The target is a polymerase nucleotidyl transferase domain-containing protein from Roseiflexus, possibly a single domain of it.

Target sequence: MADADGPGAGAPLRVPQGMTPEQFRSFASAVRNGAGHLGSDIRVQGSRTAGTARPDSDIDIAIRVSPERFNQLIRERFGTPNPGSAKEHTMLHALEERFGYPVDISVIREGGPFDRGPWVPLPNE

Starting nanobody, numbered sequentially along the chain: QVQLVESGGGLVQAGGSLRLSCAASGSIFFFSPMGWYRQAPGKQRELVAAITSGGRTIYADSVKGRFTLSRDNAKNTVYLQMNSLKPEDTAVYYCNVLGADDYWGQGTQVTVSS

This is the structural model for those sequences.
């Protein structure tokens, strides 16, 4: 299998640019601990998977969910005073401090405009 | 349900600029992507631009290079900066959370004169 191939046109990096495999496993564990309750199909997208990142580029995390789950998440949080915002901000800040990059997390809908490559799966465990 | 309020539309001469704002009247899902759509008379509503909570953007080909979408997550607000406006940009503009097809605000009218 050639899945471990290095960077190249059209082939995503298996480990995001700027991380060792050990760092990536630690990062994945932290992300799943903080955001895994939203969905299990978690992907790294963007420049760090395409091999085009600058040293200060963020790391883009997408949590891909079914359309039904996406609507459920929206409805659960409708109309309440921003009750998750402080928690989410704290989690993202902690990840950036620990790993040295800004971390972006987005929930995306299966089949939506952001459901596109290149990407690699965030490791389990 | 989300109540979304669009503002910033108006009448402008071709070549001009407008900045649209969209604010939620309540909480929205922090990590959800948002977008701007537009609908001209007799046409179907179309996606103009979308932005993830992390700031990644996509644009319709007809507006690339002219429109810039940005997001302020602390205020639950998205902004559409529209430059180099053309008469074909005339439409009612709506914002929404992507995938929330049953949640639409009143929209804001943009009219671009020759």
């Amino acid at each position: 299998m050639a899945d471990a191939d290095g960077p190249g046109a059209g082939a995503p990096l298996r480990v995001p640019q700027g991380m060792t495999p050990e760092q990536f496993r630690s990062f994945a564990s932290a992300v799943r601990n903080g955001a895994g309750h939203l969905g299990s199909d978690i992907r790294v997208q963007g420049s760090r998977t395409a091999g085009t990142a600058r040293p200060d580029s963020d790391i883009d995390i997408a949590i891909r969910v079914s359309p039904e789950r996406f609507n459920q998440l929206i409805r659960e949080r409708f109309g309440t005073p921003n009750p998750g915002s402080a928690k989410e901000h704290t989690m993202l800040h902690a990840l950036e401090e620990r790993f040295g990059y800004p971390v972006d997390i987005s929930v995306i809908r299966e089949g939506g405009p952001f459901d596109r490559g290149p990407w690699v799966p965030l490791p389990n465990e | 349900q989300v109540q979304l309020v669009e503002s910033g539309g108006g009448l402008v001469q071709a070549g001009g600029s407008l900045r649209l704002s969209c604010a939620a009247s309540g909480s929205i899902f922090f990590f959800s992507p948002m977008g701007w759509y537009r609908q001209a008379p007799g046409k179907q509503r179309e996606l103009v631009a979308a932005i993830t909570s992390g700031g990644r953007t996509i644009y319709a080909d007809s507006v690339k290079g002219r429109f810039t979408l940005s997001r302020d997550n602390a205020k639950n607000t998205v902004y559409l900066q529209m430059n180099s406006l053309k008469p074909e940009d005339t439409a009612v503009y709506y914002c929404n959370v992507l995938g929330a097809d049953d949640y639409w605000g009143q929209g804001t009218q943009v009219t671009v004169s020759s």

All structures and rankings here are predictions, with no measured affinity behind them.

The first mutant changes T to F at position 52, in CDR2, and ranks lower than the starting design, our initial reference. T52 sits against the target's S106 and F114, whereas the phenylalanine lies against D104 and the whole pose shifts. The rearrangement reaches CDR1, where the binder's F29 leaves target L38 and V107. The ring is probably too large for the space that threonine fills.

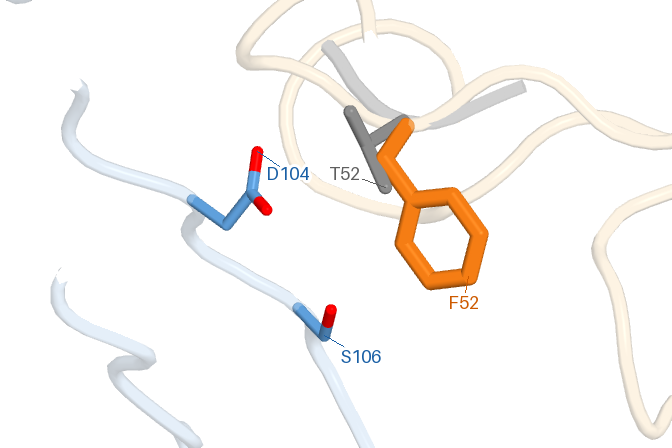
T to F at position 52 near target D104 and S106, with the old binder overlaid on the new pose, the old side chain gray, the new one orange and target residues blue. These views use one predicted model apiece and draw its polar contacts as dashes; the text follows the consensus of the predictions, so the two can differ.

Changing F to V at position 29, in CDR1, gives a lower-ranking mutant. The phenylalanine reaches the target's L38, R77 and V107, while valine holds no lasting contact, presumably because it is too short. CDR2 picks up hydrogen bonds to target D104, but these evidently do not make up the difference.

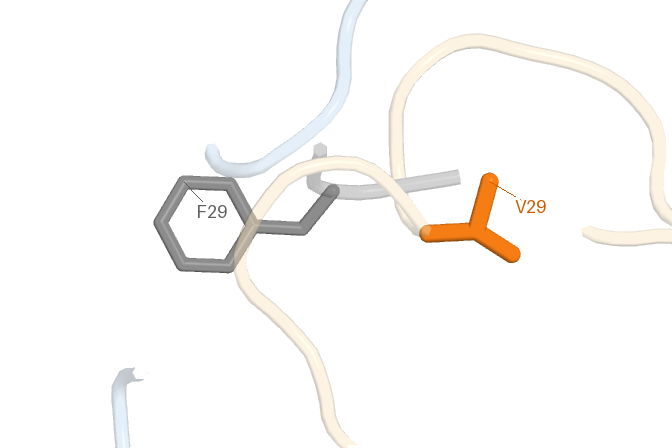
F to V at position 29, with the old binder overlaid on the new pose and no target residue near enough to draw.

Two CDR2 substitutions come together, G to N at position 54 and R to Y at position 56, and the mutant ranks far lower. In the reference, the G54 backbone hydrogen-bonds to target S106, and R56 hydrogen-bonds to Q45 despite lying near the like-charged R116. The mutant cannot be placed reliably on the target, so we have no new contacts to read and cannot divide the blame.

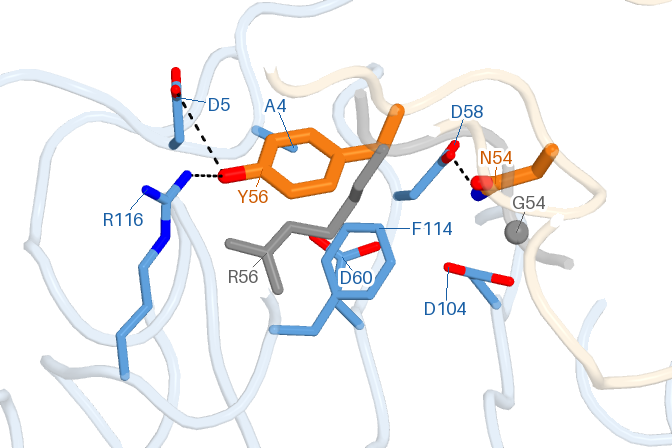
G to N at position 54 and R to Y at position 56, with target residues including D58, D60, D104, F114 and R116.

With S to R at position 27, in CDR1, the ranking is essentially unchanged. The serine hydrogen-bonds to the backbone of target T80, and the arginine instead makes a main-chain hydrogen bond with G79. That bond needs no particular side chain, so the added length and charge seem to contribute little.

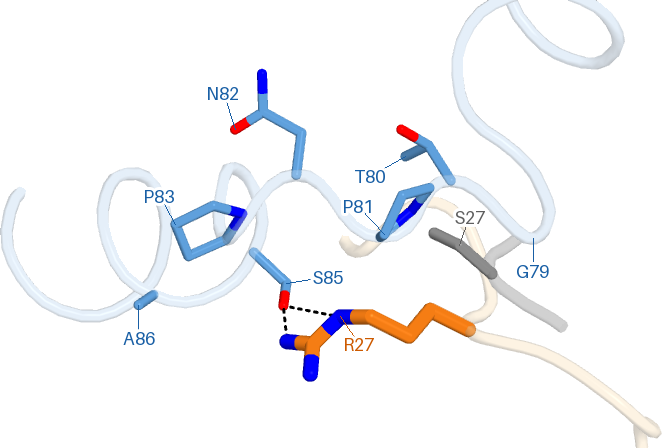
S to R at position 27, beside the target stretch from G79 to A86.

Substituting I to F at position 51, in CDR2, leaves the mutant ranked far lower. I51 only grazes target F114, yet with phenylalanine no convincing complex emerges. Lost contacts hardly explain this. The isoleucine here usually points into the nanobody's own fold, so a larger ring may disturb the support for CDR2.

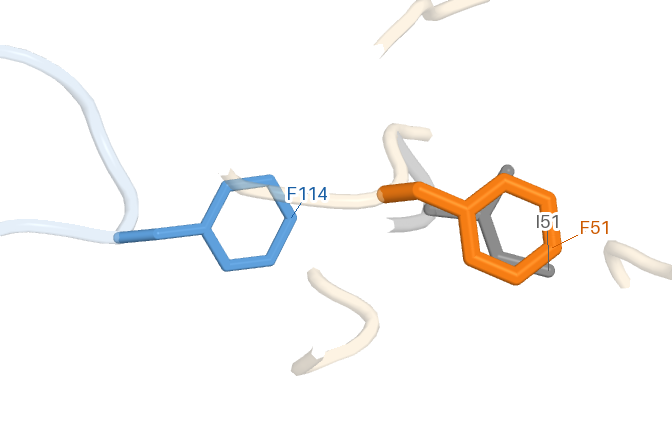
I to F at position 51, overlaid on the earlier design's pose beside target F114.

The mutant with F to W at position 31, in CDR1, ranks lower. F31 nestles among the target's L38, E88, M91, I105 and S106, and its backbone hydrogen-bonds to that of V107. Tryptophan keeps all of this except S106, but the binder's F29 loses L38 and R77, and S27 loses its bond to T80. The bigger ring seems to fit at the expense of the surrounding loop.

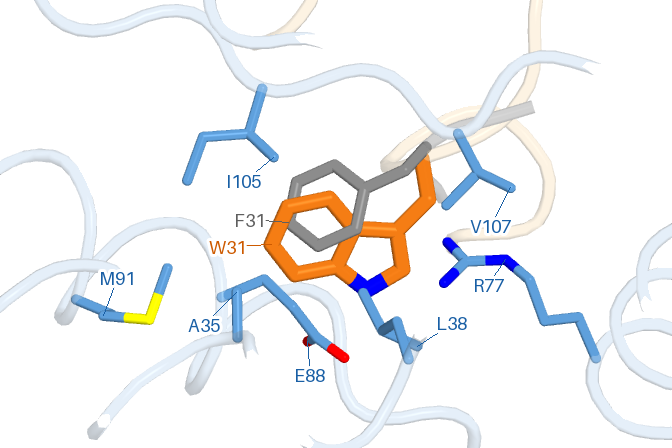
F to W at position 31, among target residues including L38, E88, M91, I105 and V107.

In CDR3, L to P at position 98 ranks about level with the reference. Leucine touches both P113 and F114 of the target, while proline keeps only P113. Apparently the position can give up its F114 contact, and accept a more constrained backbone, at little cost.

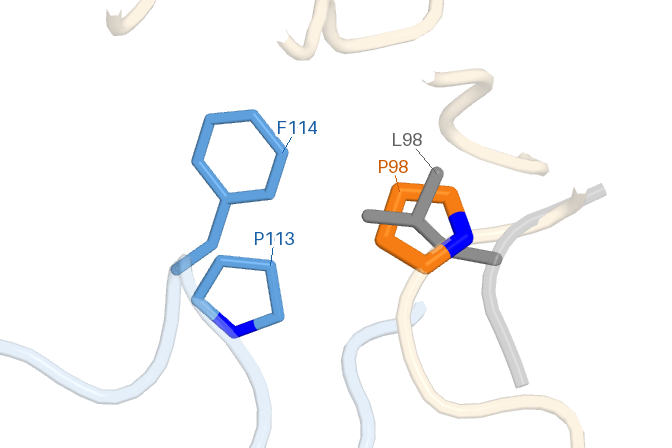
L to P at position 98, next to target P113 and F114.

Combining F to L at position 31 with G to K at position 54 produces a mutant that ranks higher and becomes the reference. L31 covers less of the target than phenylalanine did, touching I105 and V107 and keeping the backbone bond to V107. In place of glycine's bond to S106, K54 forms a salt bridge with E96, hydrogen-bonds to the V103 backbone and lies along D104. The binder's T52 also gains a hydrogen bond to D104. A long, positive side chain suits this acidic patch, but neither substitution is tested alone, so the credit belongs to the pair.

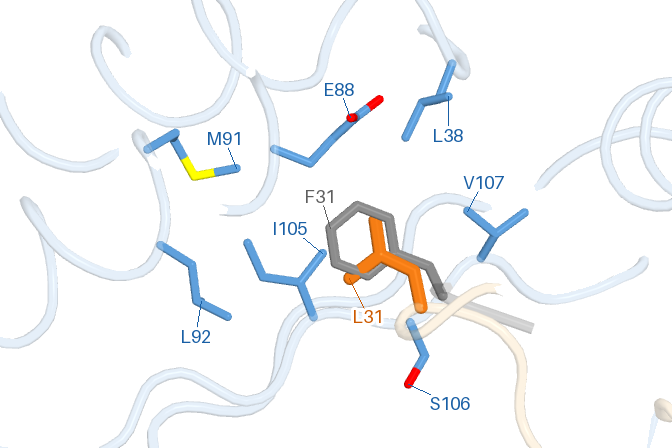
F to L at position 31, with target residues including L38, E88, M91, I105 and V107.

On this background, L to V at position 98 ranks higher and is carried forward. Valine meets the same target residues as leucine, P113 and F114, so the interest lies further along CDR3. The binder's G99 backbone now hydrogen-bonds to target R109, and D101 forms a salt bridge with it. A compact, beta-branched residue may help the loop settle toward that arginine.

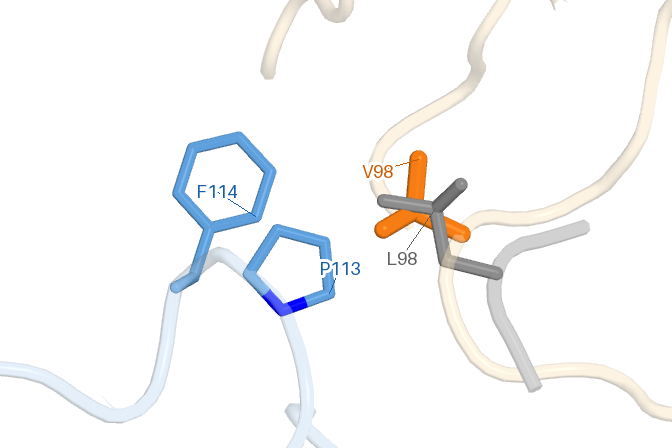
L to V at position 98, against target P113 and F114.

Together, F to I at position 29 and V to D at position 98 rank lower. Of the target's L38, R77 and V107, I29 retains only R77. D98 leaves P113 and F114 for F70 and hydrogen-bonds with R109, while the binder's D101 loses its salt bridge to that residue. Either the reduced CDR1 contact or a charge beside a hydrophobic patch could be responsible.

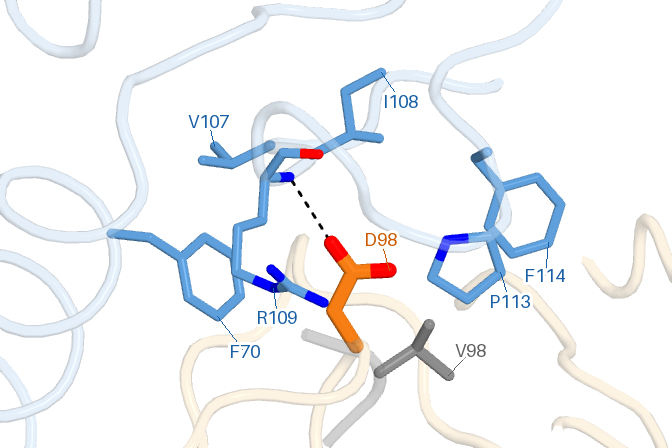
V to D at position 98, with target residues including F70, R109, P113 and F114.

Going from F to I at position 30, in CDR1, makes no real difference to the ranking, and phenylalanine stays. F30 spreads over the target's S85, E88, H89 and L92, whereas isoleucine touches only H89. The neighbouring F29 moves from L38 to E88 and may partly compensate. The broad aromatic contact looks more important than it proves to be.

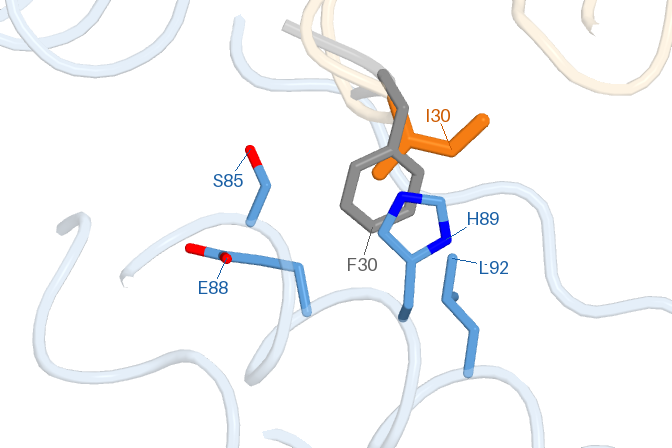
F to I at position 30, near target S85, E88, H89 and L92.

The ranking is far lower for A to F at position 50, at the base of CDR2. The alanine's methyl group sits directly against target F114, and with phenylalanine the prediction finds no dependable binding mode. The likeliest reading is that F114 needs the room a small residue leaves.

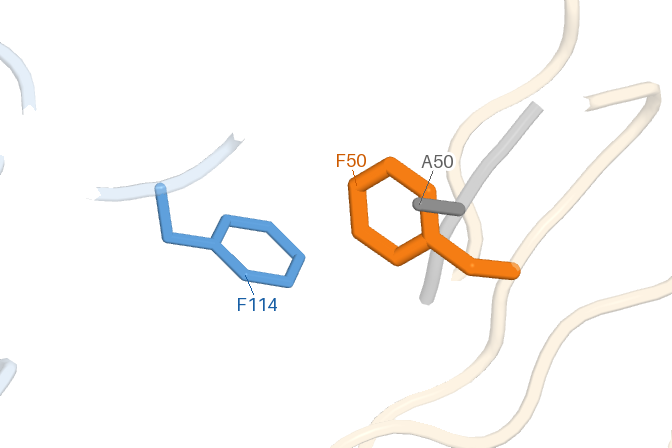
A to F at position 50, beside target F114.

Changing R to G at position 56, in CDR2, leaves the ranking about where it was, and arginine is retained. In the current reference R56 forms a salt bridge with target D60 and rests against F114, while glycine merely brushes D104. The salt bridge thus appears dispensable, perhaps because exposure to solvent weakens it.

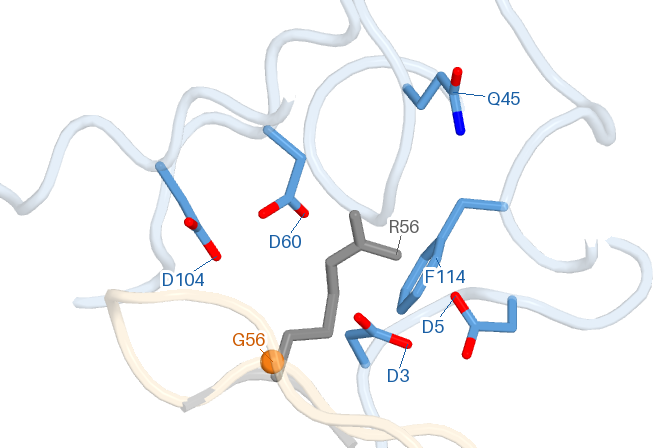
R to G at position 56, with target residues including Q45, D60, D104 and F114.

A mutant with V to I at position 98 ranks on a par with the reference, which keeps its valine. Isoleucine holds on to target P113 but not F114, with no other contacts changing. As with proline, losing F114 costs little, and the result fits the idea that beta branching helps here.

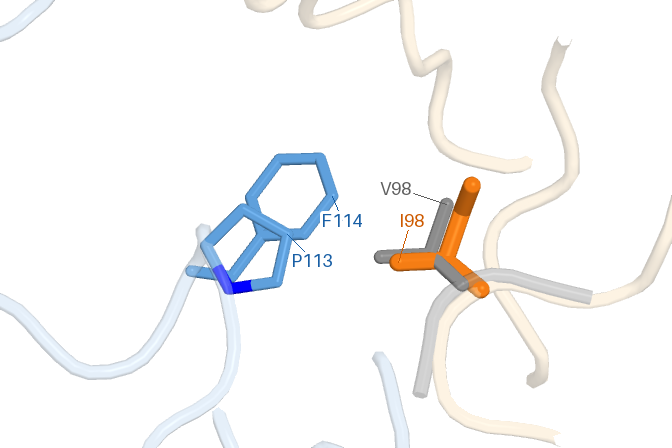
V to I at position 98, alongside target P113 and F114.

Back in CDR1, S to N at position 32 ranks higher, making this mutant the reference. Serine only skims target I74, and asparagine is similarly light on I74, R77 and V107. The larger changes are elsewhere: the binder's S27 trades its bond to G79 for hydrogen bonds with R77, and framework V2 gains a main-chain bond to F78, although F29 leaves L38 and R77. Asparagine probably acts indirectly, reseating CDR1 against the end of this target helix.

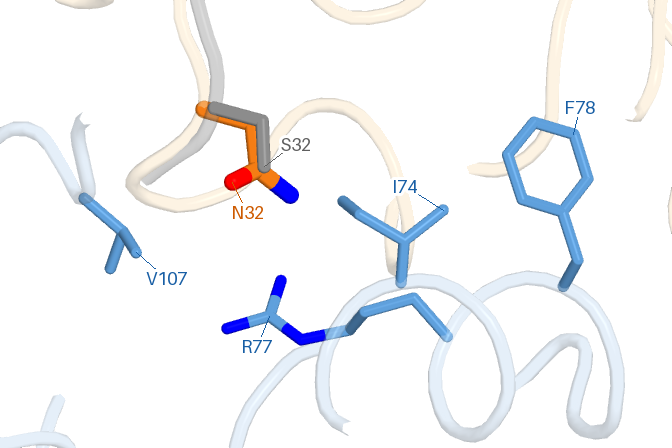
S to N at position 32, near target I74, R77, F78 and V107.

Pairing T to V at position 52 with K to F at position 54 ranks far lower. V52 still touches target D104 and F114 but lacks the hydroxyl that bonded to D104. F54 lies against V103 and D104 and keeps a backbone bond to D104, yet loses the E96 salt bridge and the bond to V103. The binder's S53 gains hydrogen bonds to I105 and S106, while S27 loses those to R77. Hydrophobic groups seem poor partners for this acidic surface, though the two effects cannot be separated.

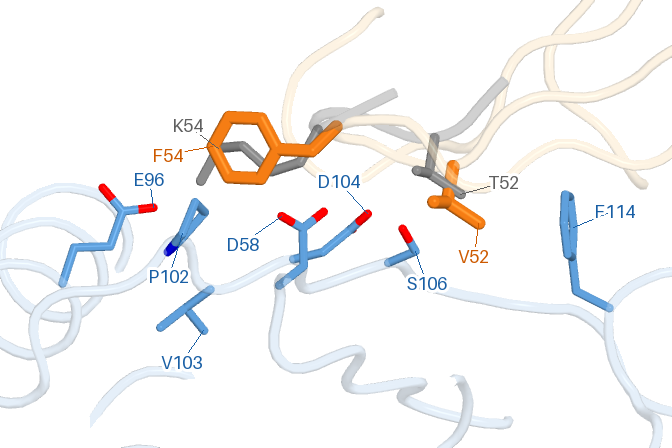
T to V at position 52 and K to F at position 54, with target residues including E96, V103, D104 and F114.

With V to Y at position 97, in CDR3, the mutant ranks lower. Both side chains contact the target's I74 and F78, so tyrosine finds no new partner. Meanwhile the binder's I28 loses F78 and S27 loses its bonds to R77, suggesting that the extra bulk pushes CDR1 off the helix.

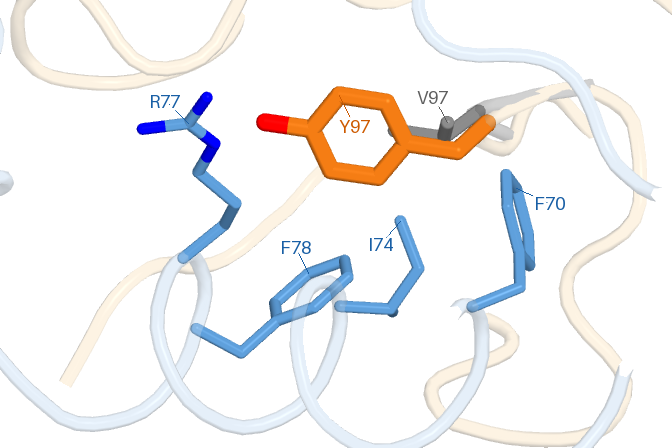
V to Y at position 97, with target F70, I74, R77 and F78.

The combination of L to I at position 31 and N to H at position 32 ranks lower than the reference. I31 keeps target I105 and the V107 backbone bond and adds contacts with E88 and V107, while H32 presses more firmly than asparagine on I74, R77 and V107. However, the binder's S27 and F30 both lose their hydrogen bonds to R77. Closer packing appears to cost the loop its anchoring, though either substitution could be the cause.

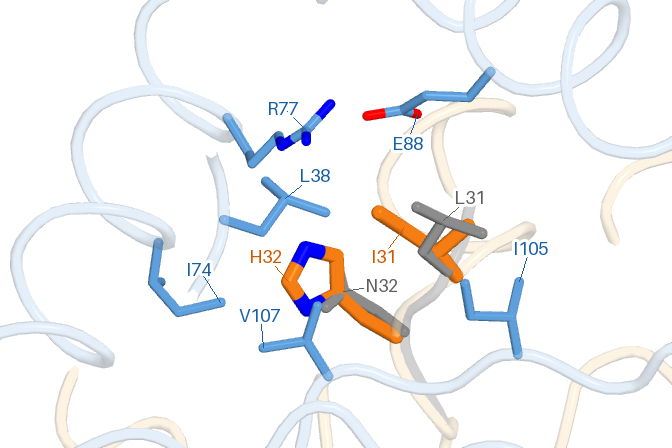
L to I at position 31 and N to H at position 32, with target residues including I74, R77, E88, I105 and V107.

The best design overall carries F to L at position 31, S to N at position 32, G to K at position 54 and L to V at position 98. It ranks far higher than the start, and its interface is predicted with confidence.

Final sequence: QVQLVESGGGLVQAGGSLRLSCAASGSIFFLNPMGWYRQAPGKQRELVAAITSKGRTIYADSVKGRFTLSRDNAKNTVYLQMNSLKPEDTAVYYCNVVGADDYWGQGTQVTVSS

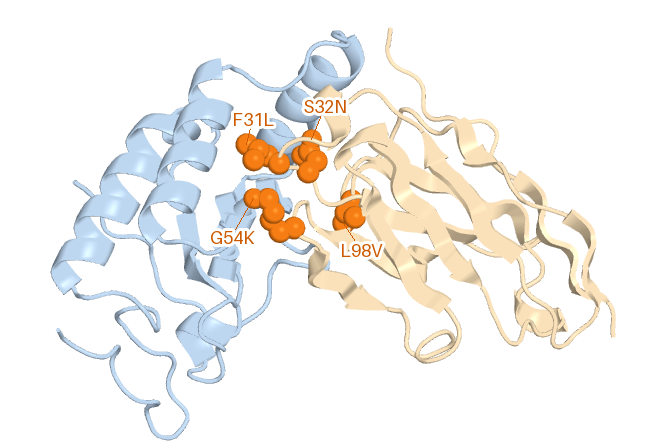
The final complex, with the target pale blue, the binder pale orange and the side chains that differ from the start shown as orange spheres.

Against this target, the predictions favor modest side chains that leave the loops free to make their hydrogen bonds. In CDR1 that means L31 beside target I105 and V107, and N32, which accompanies the anchoring of the loop on R77. Phenylalanine is preferred to valine at position 29, although its contacts vary between designs. CDR2 does best offering polar and positive groups to the acidic patch, with T52 at target D104 and K54 at E96, while a small A50 leaves room for F114. CDR3 favors V97 against target I74 and F78, valine or isoleucine at position 98 against P113, and an arrangement that brings G99 and D101 to R109.

Binder positions 27, 30 and 56 tolerate the single substitutions tried. What the predictions disfavor most consistently is added aromatic bulk, at positions 31, 52 and 97 and especially at 50 and 51, along with making positions 52 and 54 both hydrophobic.